Biochemist: The target is CheW, a bacterial chemotaxis protein, from an unclassified member of the Spirochaetota. We start from an 86-residue minibinder.

Target sequence: MGGFRMKGAATKRVIEESVEERMFVTISIGEDKFGVDVNKIQEIMGIPEIARVPNVMPFMKGVTNLRGKVIPLVDLRIKFHMPEREYDKLTVVMIAEIKGTLVGLIVDSVSDVISMPLSNIQKTPHFSSSFDTDCINGIGKLDDQIVIIIDVDKIFTDDELARISEE

Starting design: MDLKKILRKAIDILPDEDNENYRRLRRYIEEFIRLDDREAQLAQLEPIIDVLKAIVDSLEEDDYIYLSMRYFYRVAILAYERRARQ

Structure prediction before any mutation:
């Protein structure tokens, strides 16, 4: 079937929009699976030695030295008000760039990298009050599982981020 | 997605040691970064994927770069597959 193909800006524009995809690293925190945009991730590592810092917010576990840079480490279970657990060999730190600042995000495990069309991500503008965070950008579906898409730039308030990244 | 920026992160975290596969990865990614032609980029992803796999296969799971190399390997595969579908 050699259908006539219209040449025009509108046709090309529609085709380009239909193929736009985003890549996410998938992680587990508690019983939930989350997705973080790959553009925000610098590297992923196992739990390092943590230098404790006194008088910090409950979710800040301390700092680590990564090739000469001091990186603050934040526990996302605590930030998301989940029950704490001891770290184990599956525990992962994602070094992420959050509003121009490097922060290590401690999560239960990392799974894979996925590619998802933007059309597969549903906005959650009026989700129930069952979630205690404002950082959710949407809900993606992967096979039969829900992936909660989070924006790392929204996990912390500006005041929290300033306290995390300074001194 | 800025694939050149992401792949540059992979060579930035490589250990400072004399390793044939680390040298190959650095060279192949530096060559990729200089390409602007989409078909040339797709072809250059093939050796990048092959050397990333060799690096991941050579690492113990408790090596500090293992998770990062596996992550970059998966990104490169998905990027290749997406471009090959066009």
């Amino acid at each position: 079937m050699g259908g006539f193909r219209m040449k025009g800006a509108a046709t090309k524009r529609v085709i380009e929009e239909s193929v736009e995809e985003r890549m996410f690293v998938t992680i587990s925190i508690g019983e939930d699976k989350f997705g973080v945009d790959v553009n925000k991730i610098q590297e992923i590592m196992g739990i390092p030695e943590i230098a404790r810092v006194p008088n910090v917010m409950p979710f800040m576990k301390g700092v680590t030295n990564l090739r000469g840079k001091v990186i603050p480490l934040v526990d996302l279970r605590i930030k998301f008000h989940m029950p704490e657990r001891e770290y184990d060999k599956l525990t992962v730190v994602m070094i992420a760039e959050i509003k121009g600042t490097l922060v290590g995000l401690i999560v239960d495990s990392v799974s894979d990298v996925i590619s998802m069309p933007l059309s597969n991500i549903q906005k959650t503008p009026h989700f129930s009050s069952s979630f205690d965070t404002d950082c959710i950008n949407g809900i993606g579906k992967l096979d039969d599982q829900i992936v909660i898409i989070i924006d790392v730039d929204k996990i912390f308030t500006d005041d929290e981020l300033a306290r995390i990244s300074e001194e | 997605m800025d694939l050149k920026k992401i792949l540059r992160k992979a060579i930035d975290i490589l250990p400072d040691e004399d390793n044939e596969n680390y040298r190959r990865l650095r060279r192949y990614i530096e060559e990729f970064i200089r390409l602007d032609d989409r078909e040339a980029q797709l072809a250059q992803l093939e050796p990048i994927i092959d050397v990333l796999k060799a690096i991941v296969d050579s690492l113990e799971e408790d090596d500090y770069i293992y998770l990062s190399m596996r992550y970059f390997y998966r990104v490169a595969i998905l990027a290749y597959e997406r471009r090959a579908r066009q």

Where does it sit?

Structural biologist: Its first and fourth helices face a site made largely of strands, around target residues 21–25, 38–46 and 110–115. All structures and binding outcomes here come from a computer model's assessment of the interface, not from measurement.

Biochemist: What does S68A do, in the binder's fourth helix?

Structural biologist: It is predicted to bind far more weakly. Ser68 hydrogen-bonds to the backbone of target Ile44, and alanine lacks its hydroxyl. That may explain the loss, but the model cannot place this candidate reliably.

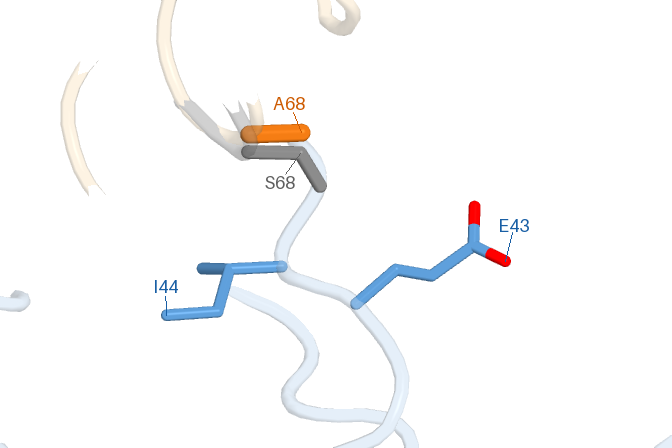
S68A overlaid on the earlier pose near target Glu43 and Ile44, with the old side chain gray, the new one orange and target residues blue. Here and below, any dashes link polar atoms that lie close in one sampled model; the discussion ignores those that don't recur across predictions.

Biochemist: And I13Y, in the first helix?

Structural biologist: Expected affinity drops sharply. Ile13 rests against target Glu43 and Arg67. Tyrosine may be too bulky there, though its pose is too uncertain to tell.

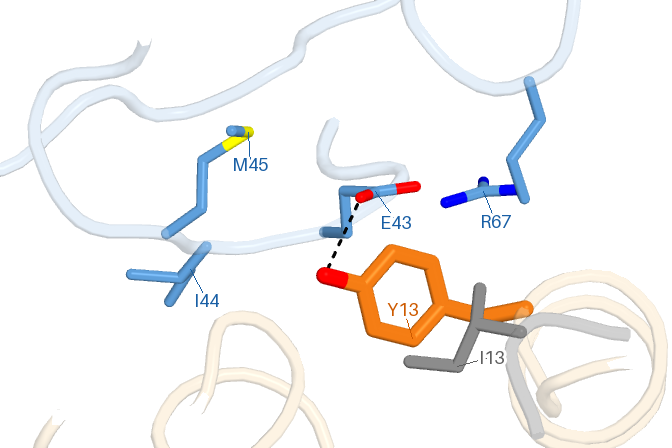
I13Y with target Glu43, Ile44, Met45 and Arg67.

Biochemist: What about R70A, in the fourth helix?

Structural biologist: This candidate is predicted to bind much more weakly, with no dependable pose. Arg70 only grazes target Val110 and Ser111, so its contacts don't explain so large a loss.

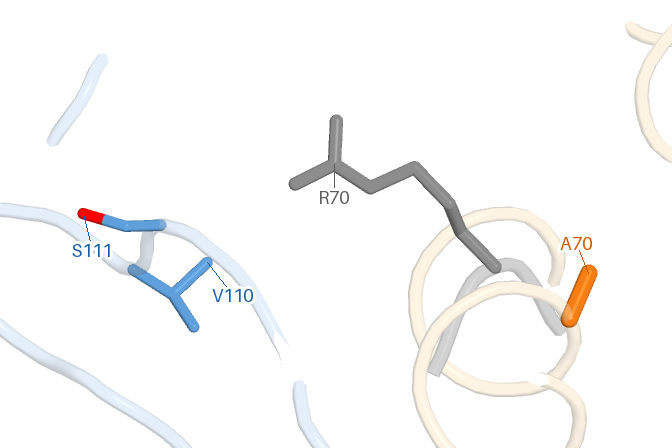
R70A overlaid on the earlier pose near target Val110 and Ser111.

Biochemist: How does D12N fare, in the first helix?

Structural biologist: It is expected to enhance affinity and joins the working design. The substitution removes a negative charge, but neither side chain touches the target consistently, so the contacts offer no reason for the gain.

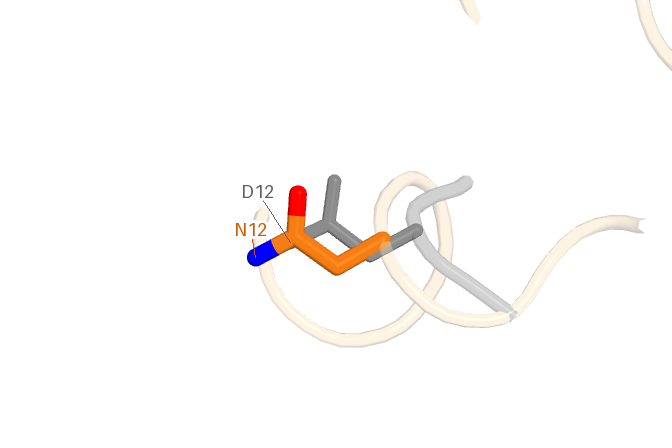
D12N, with no target residue close enough to draw.

Biochemist: And R82N, late in the fourth helix?

Structural biologist: Predicted binding is about the same. Asparagine keeps arginine's contact with target Glu21 and adds a hydrogen bond to target Ser115, without evident benefit. Arg82 stays.

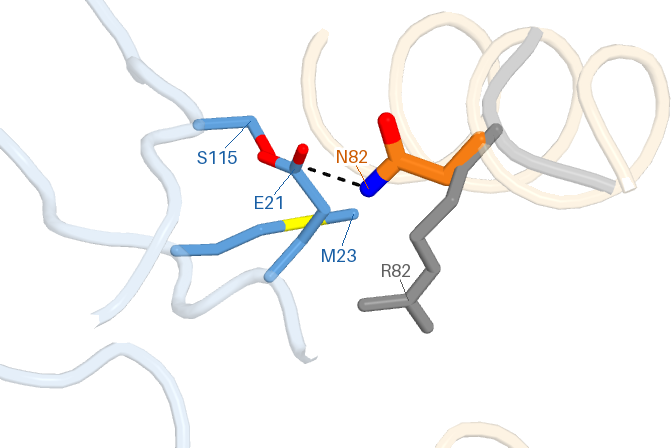
R82N with target Glu21, Met23 and Ser115.

Biochemist: What happens with Y71F, in the same helix?

Structural biologist: The candidate is predicted to bind more tightly. Tyr71 lies against target Val38, Ile41, Ile44 and Val113, and hydrogen-bonds to Val38's backbone. Phenylalanine gives up that bond, keeps the packing and reaches target Val25, while binder Val75 gains contact with target Val38. This greasy patch seems to prefer a wholly nonpolar ring. The working design now carries D12N and Y71F.

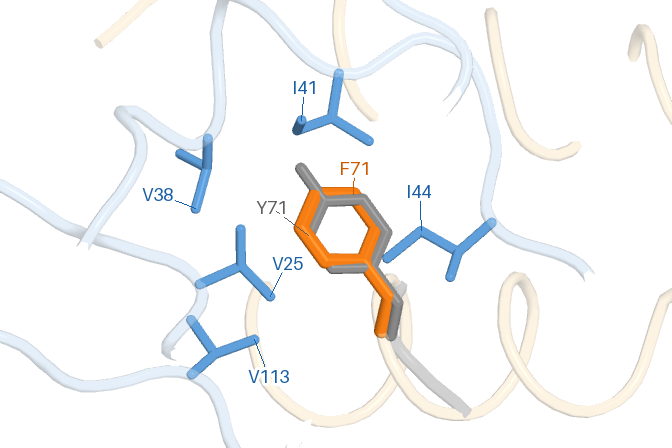
Y71F with target Val25, Val38, Ile41, Ile44 and Val113.

Biochemist: And R74L, a turn further along?

Structural biologist: That is expected to reduce affinity. Leucine still touches target Val113 but cannot replace arginine's salt bridge to target Asp112, the likely cause. Binder Leu78 also loses contact with target Ser115. We keep Arg74.

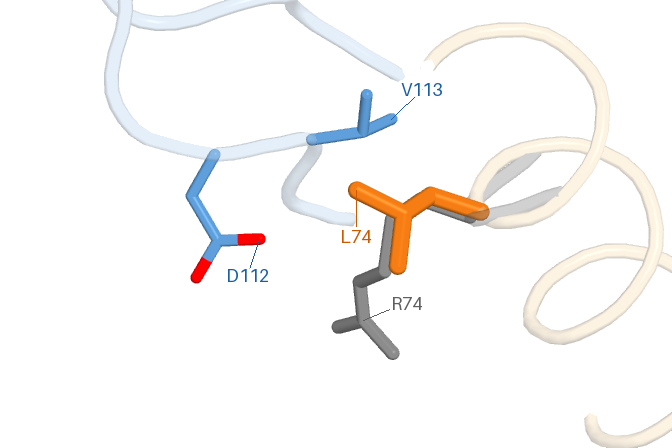
R74L with target Asp112 and Val113.

Biochemist: What does L67Y do, earlier in that helix?

Structural biologist: It leaves predicted affinity essentially unchanged. Tyrosine keeps leucine's contacts with target Ile44 and Val92, trading Met45 for Val110. Binder Tyr64 picks up target Met45 and Leu66 and hydrogen-bonds to Glu43. The changes apparently balance, and Leu67 remains.

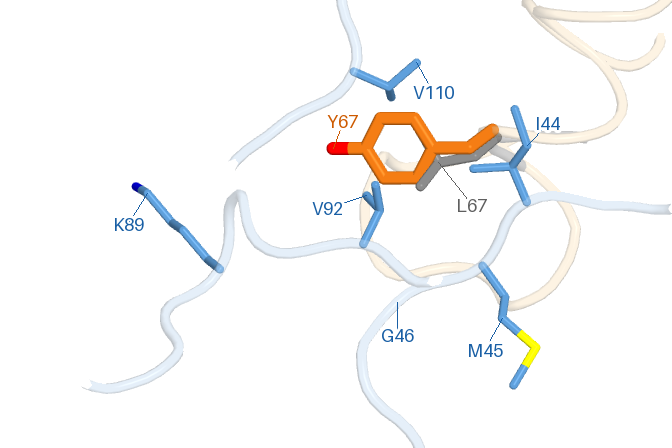
L67Y with target Ile44, Met45, Gly46, Lys89, Val92 and Val110.

Biochemist: How about K9R, in the first helix?

Structural biologist: Binding is predicted to hold steady. Like lysine, arginine hydrogen-bonds to the backbones of target Asn39 and Ile41 and leans on Gln42. It adds packing against Ile41, but the working design keeps Lys9.

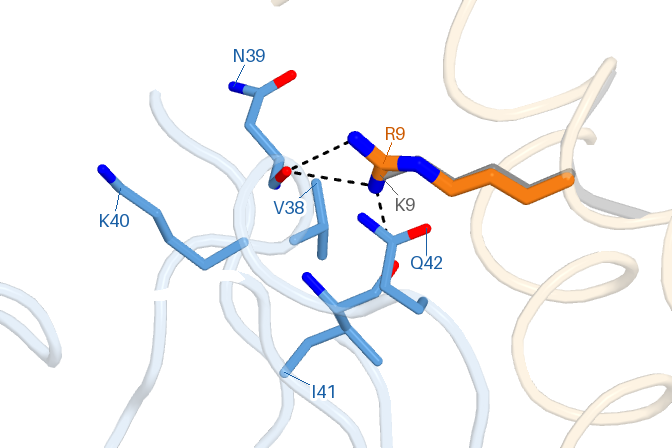
K9R with target Val38, Asn39, Lys40, Ile41 and Gln42.

Biochemist: And K9L?

Structural biologist: It is expected to reduce affinity greatly. Leucine retains the contact with target Gln42 but loses the backbone hydrogen bonds. Binder Phe71 also parts from target Val25, and binder Val75 from target Val38. Since lysine and arginine both serve, the position probably needs a long, positive hydrogen-bond donor.

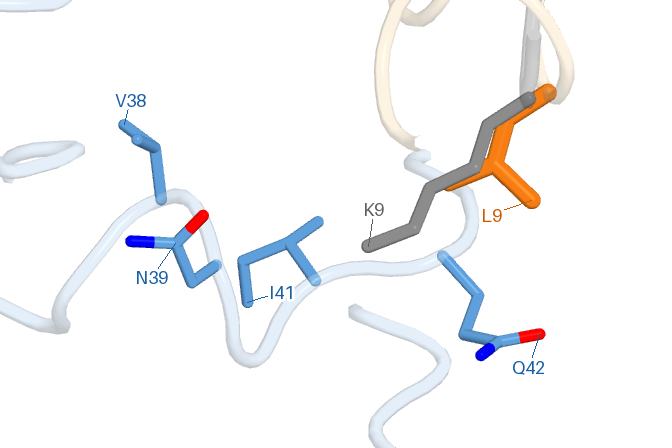
K9L with target Val38, Asn39, Ile41 and Gln42.

Biochemist: What about F72L, in the fourth helix?

Structural biologist: Much weaker binding is predicted. Phe72 just brushes target Gln42, and leucine makes no lasting contact. However, binder Phe71 loses target Ile41, and binder Val75 loses target Val38, so the ring may help position its neighbours.

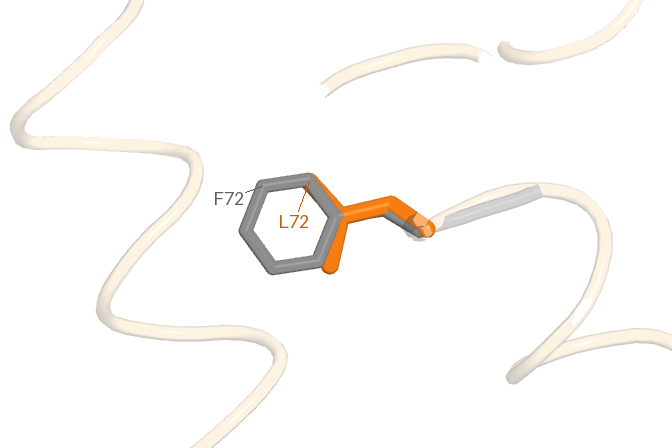
F72L, with the old binder overlaid on the new pose and no target residue close enough to draw.

Biochemist: And M1P, in the binder's opening loop?

Structural biologist: No real change in affinity is expected. Proline gives up methionine's contacts with target Met23 and Val38, while binder Asp2 exchanges a backbone hydrogen bond to target Asn39 for packing against it. Met1 stays, though its contacts look dispensable.

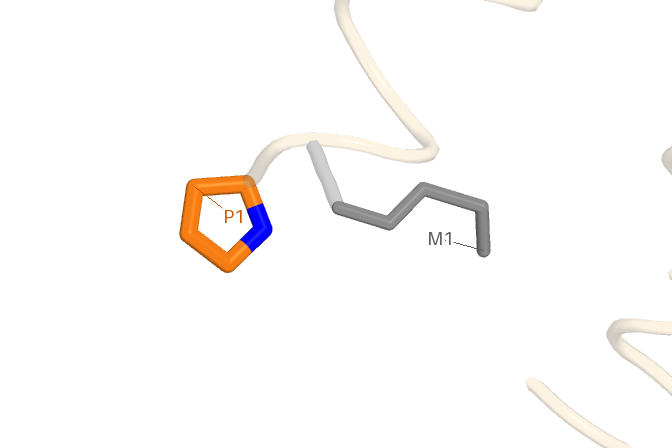
M1P, with the old binder overlaid on the new pose and no target residue close enough to draw.

Biochemist: How does V75Y fare, in the fourth helix?

Structural biologist: It is predicted to bind about as tightly. Tyrosine keeps valine's contact with target Val38 and trades Val113 for Met23, which binder Arg82 now touches too. Meanwhile binder Met1 loses target Met23 and Val38, and binder Asp2 loses its bond to target Asn39. Gains seem to offset losses, and Val75 remains.

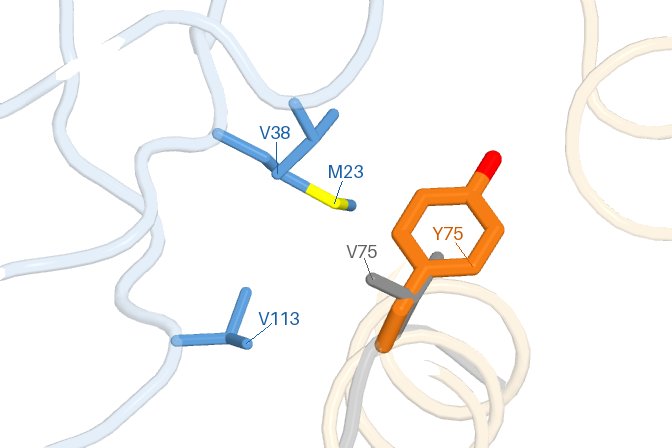
V75Y with target Met23, Val38 and Val113, the old binder overlaid on the new pose.

Biochemist: And R82K?

Structural biologist: Expected affinity hardly moves, although lysine only skims target Glu21, where arginine rests against it. Together with R82N, that suggests a tolerant position. Arg82 is kept.

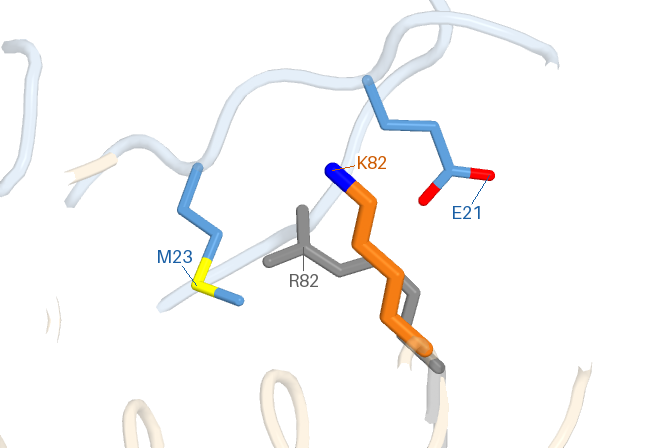
R82K with target Glu21 and Met23.

Biochemist: What does R74F do?

Structural biologist: The candidate is predicted to bind far more weakly. Phenylalanine keeps the contact with target Val113, but the salt bridge to Asp112 goes, as does binder Leu78's contact with target Ser115. Both nonpolar replacements thus point to the charge mattering, though the contacts don't show why the ring costs more.

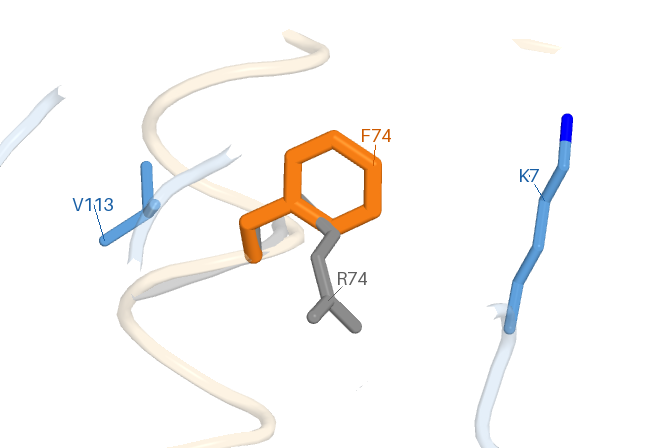
R74F with target Lys7 and Val113, the old binder overlaid on the new pose.

Biochemist: And L78I, a turn further along?

Structural biologist: Predicted binding is much the same. Isoleucine preserves leucine's packing against target Met23, Val113 and Ile114, losing only Ser115, so that contact alone seems to matter little. Leu78 stays.

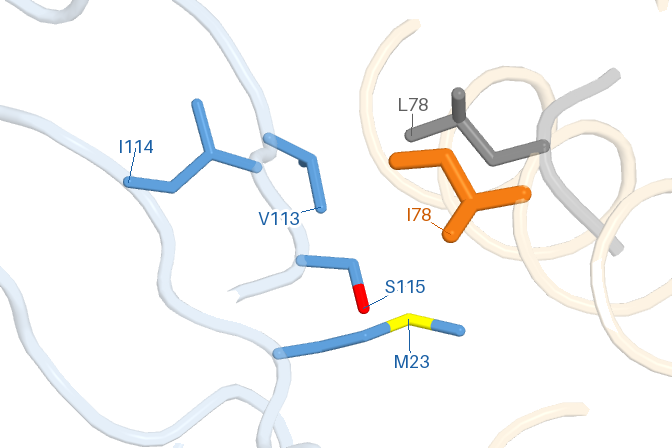
L78I with target Met23, Val113, Ile114 and Ser115.

Biochemist: What happens with F71W?

Structural biologist: It is expected to reduce affinity severely. Tryptophan keeps target Val38, Ile41 and Ile44 but loses Val25 and Val113, and binder Val75 separates from target Val38. The larger ring probably cannot settle into the space phenylalanine fills.

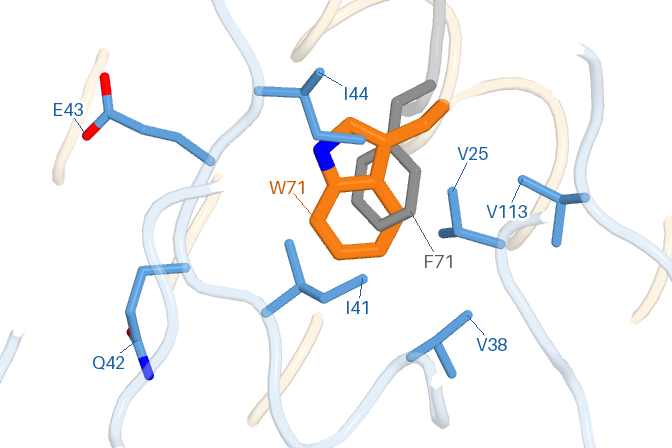
F71W with target Val25, Val38, Ile41, Gln42, Glu43, Ile44 and Val113.

Biochemist: Which design comes out best overall?

Structural biologist: The one carrying D12N and Y71F. It is predicted to bind far more tightly than the starting design, with a confidently modelled interface.

Final design: MDLKKILRKAINILPDEDNENYRRLRRYIEEFIRLDDREAQLAQLEPIIDVLKAIVDSLEEDDYIYLSMRFFYRVAILAYERRARQ

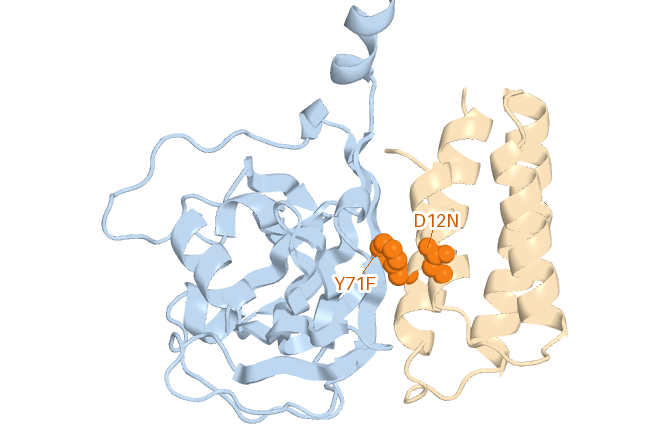
The final complex, with the target pale blue, the binder pale orange and the side chains changed by D12N and Y71F as orange spheres.

Biochemist: So what does this target want from a binder?

Structural biologist: The predictions favor phenylalanine at binder position 71, over tyrosine or tryptophan, to fill the patch formed by target Val25, Val38, Ile41, Ile44 and Val113. Hydrophobic side chains at binder positions 67, 75 and 78 surround it, with some latitude in shape.

They also favor polar anchors on the binder: lysine or arginine at 9 for the backbone of target Asn39 and Ile41, arginine at 74 for target Asp112 and, less certainly, serine at 68 for the backbone of target Ile44. Binder positions 1 and 82 look forgiving, and asparagine is preferred to aspartate at 12 for reasons unseen.

Avoid nonpolar replacements for those anchors and, tentatively, a bulky ring at binder position 13. Keep binder Arg70 and Phe72 as well: they scarcely touch the target, yet the substitution at each brings a large predicted loss.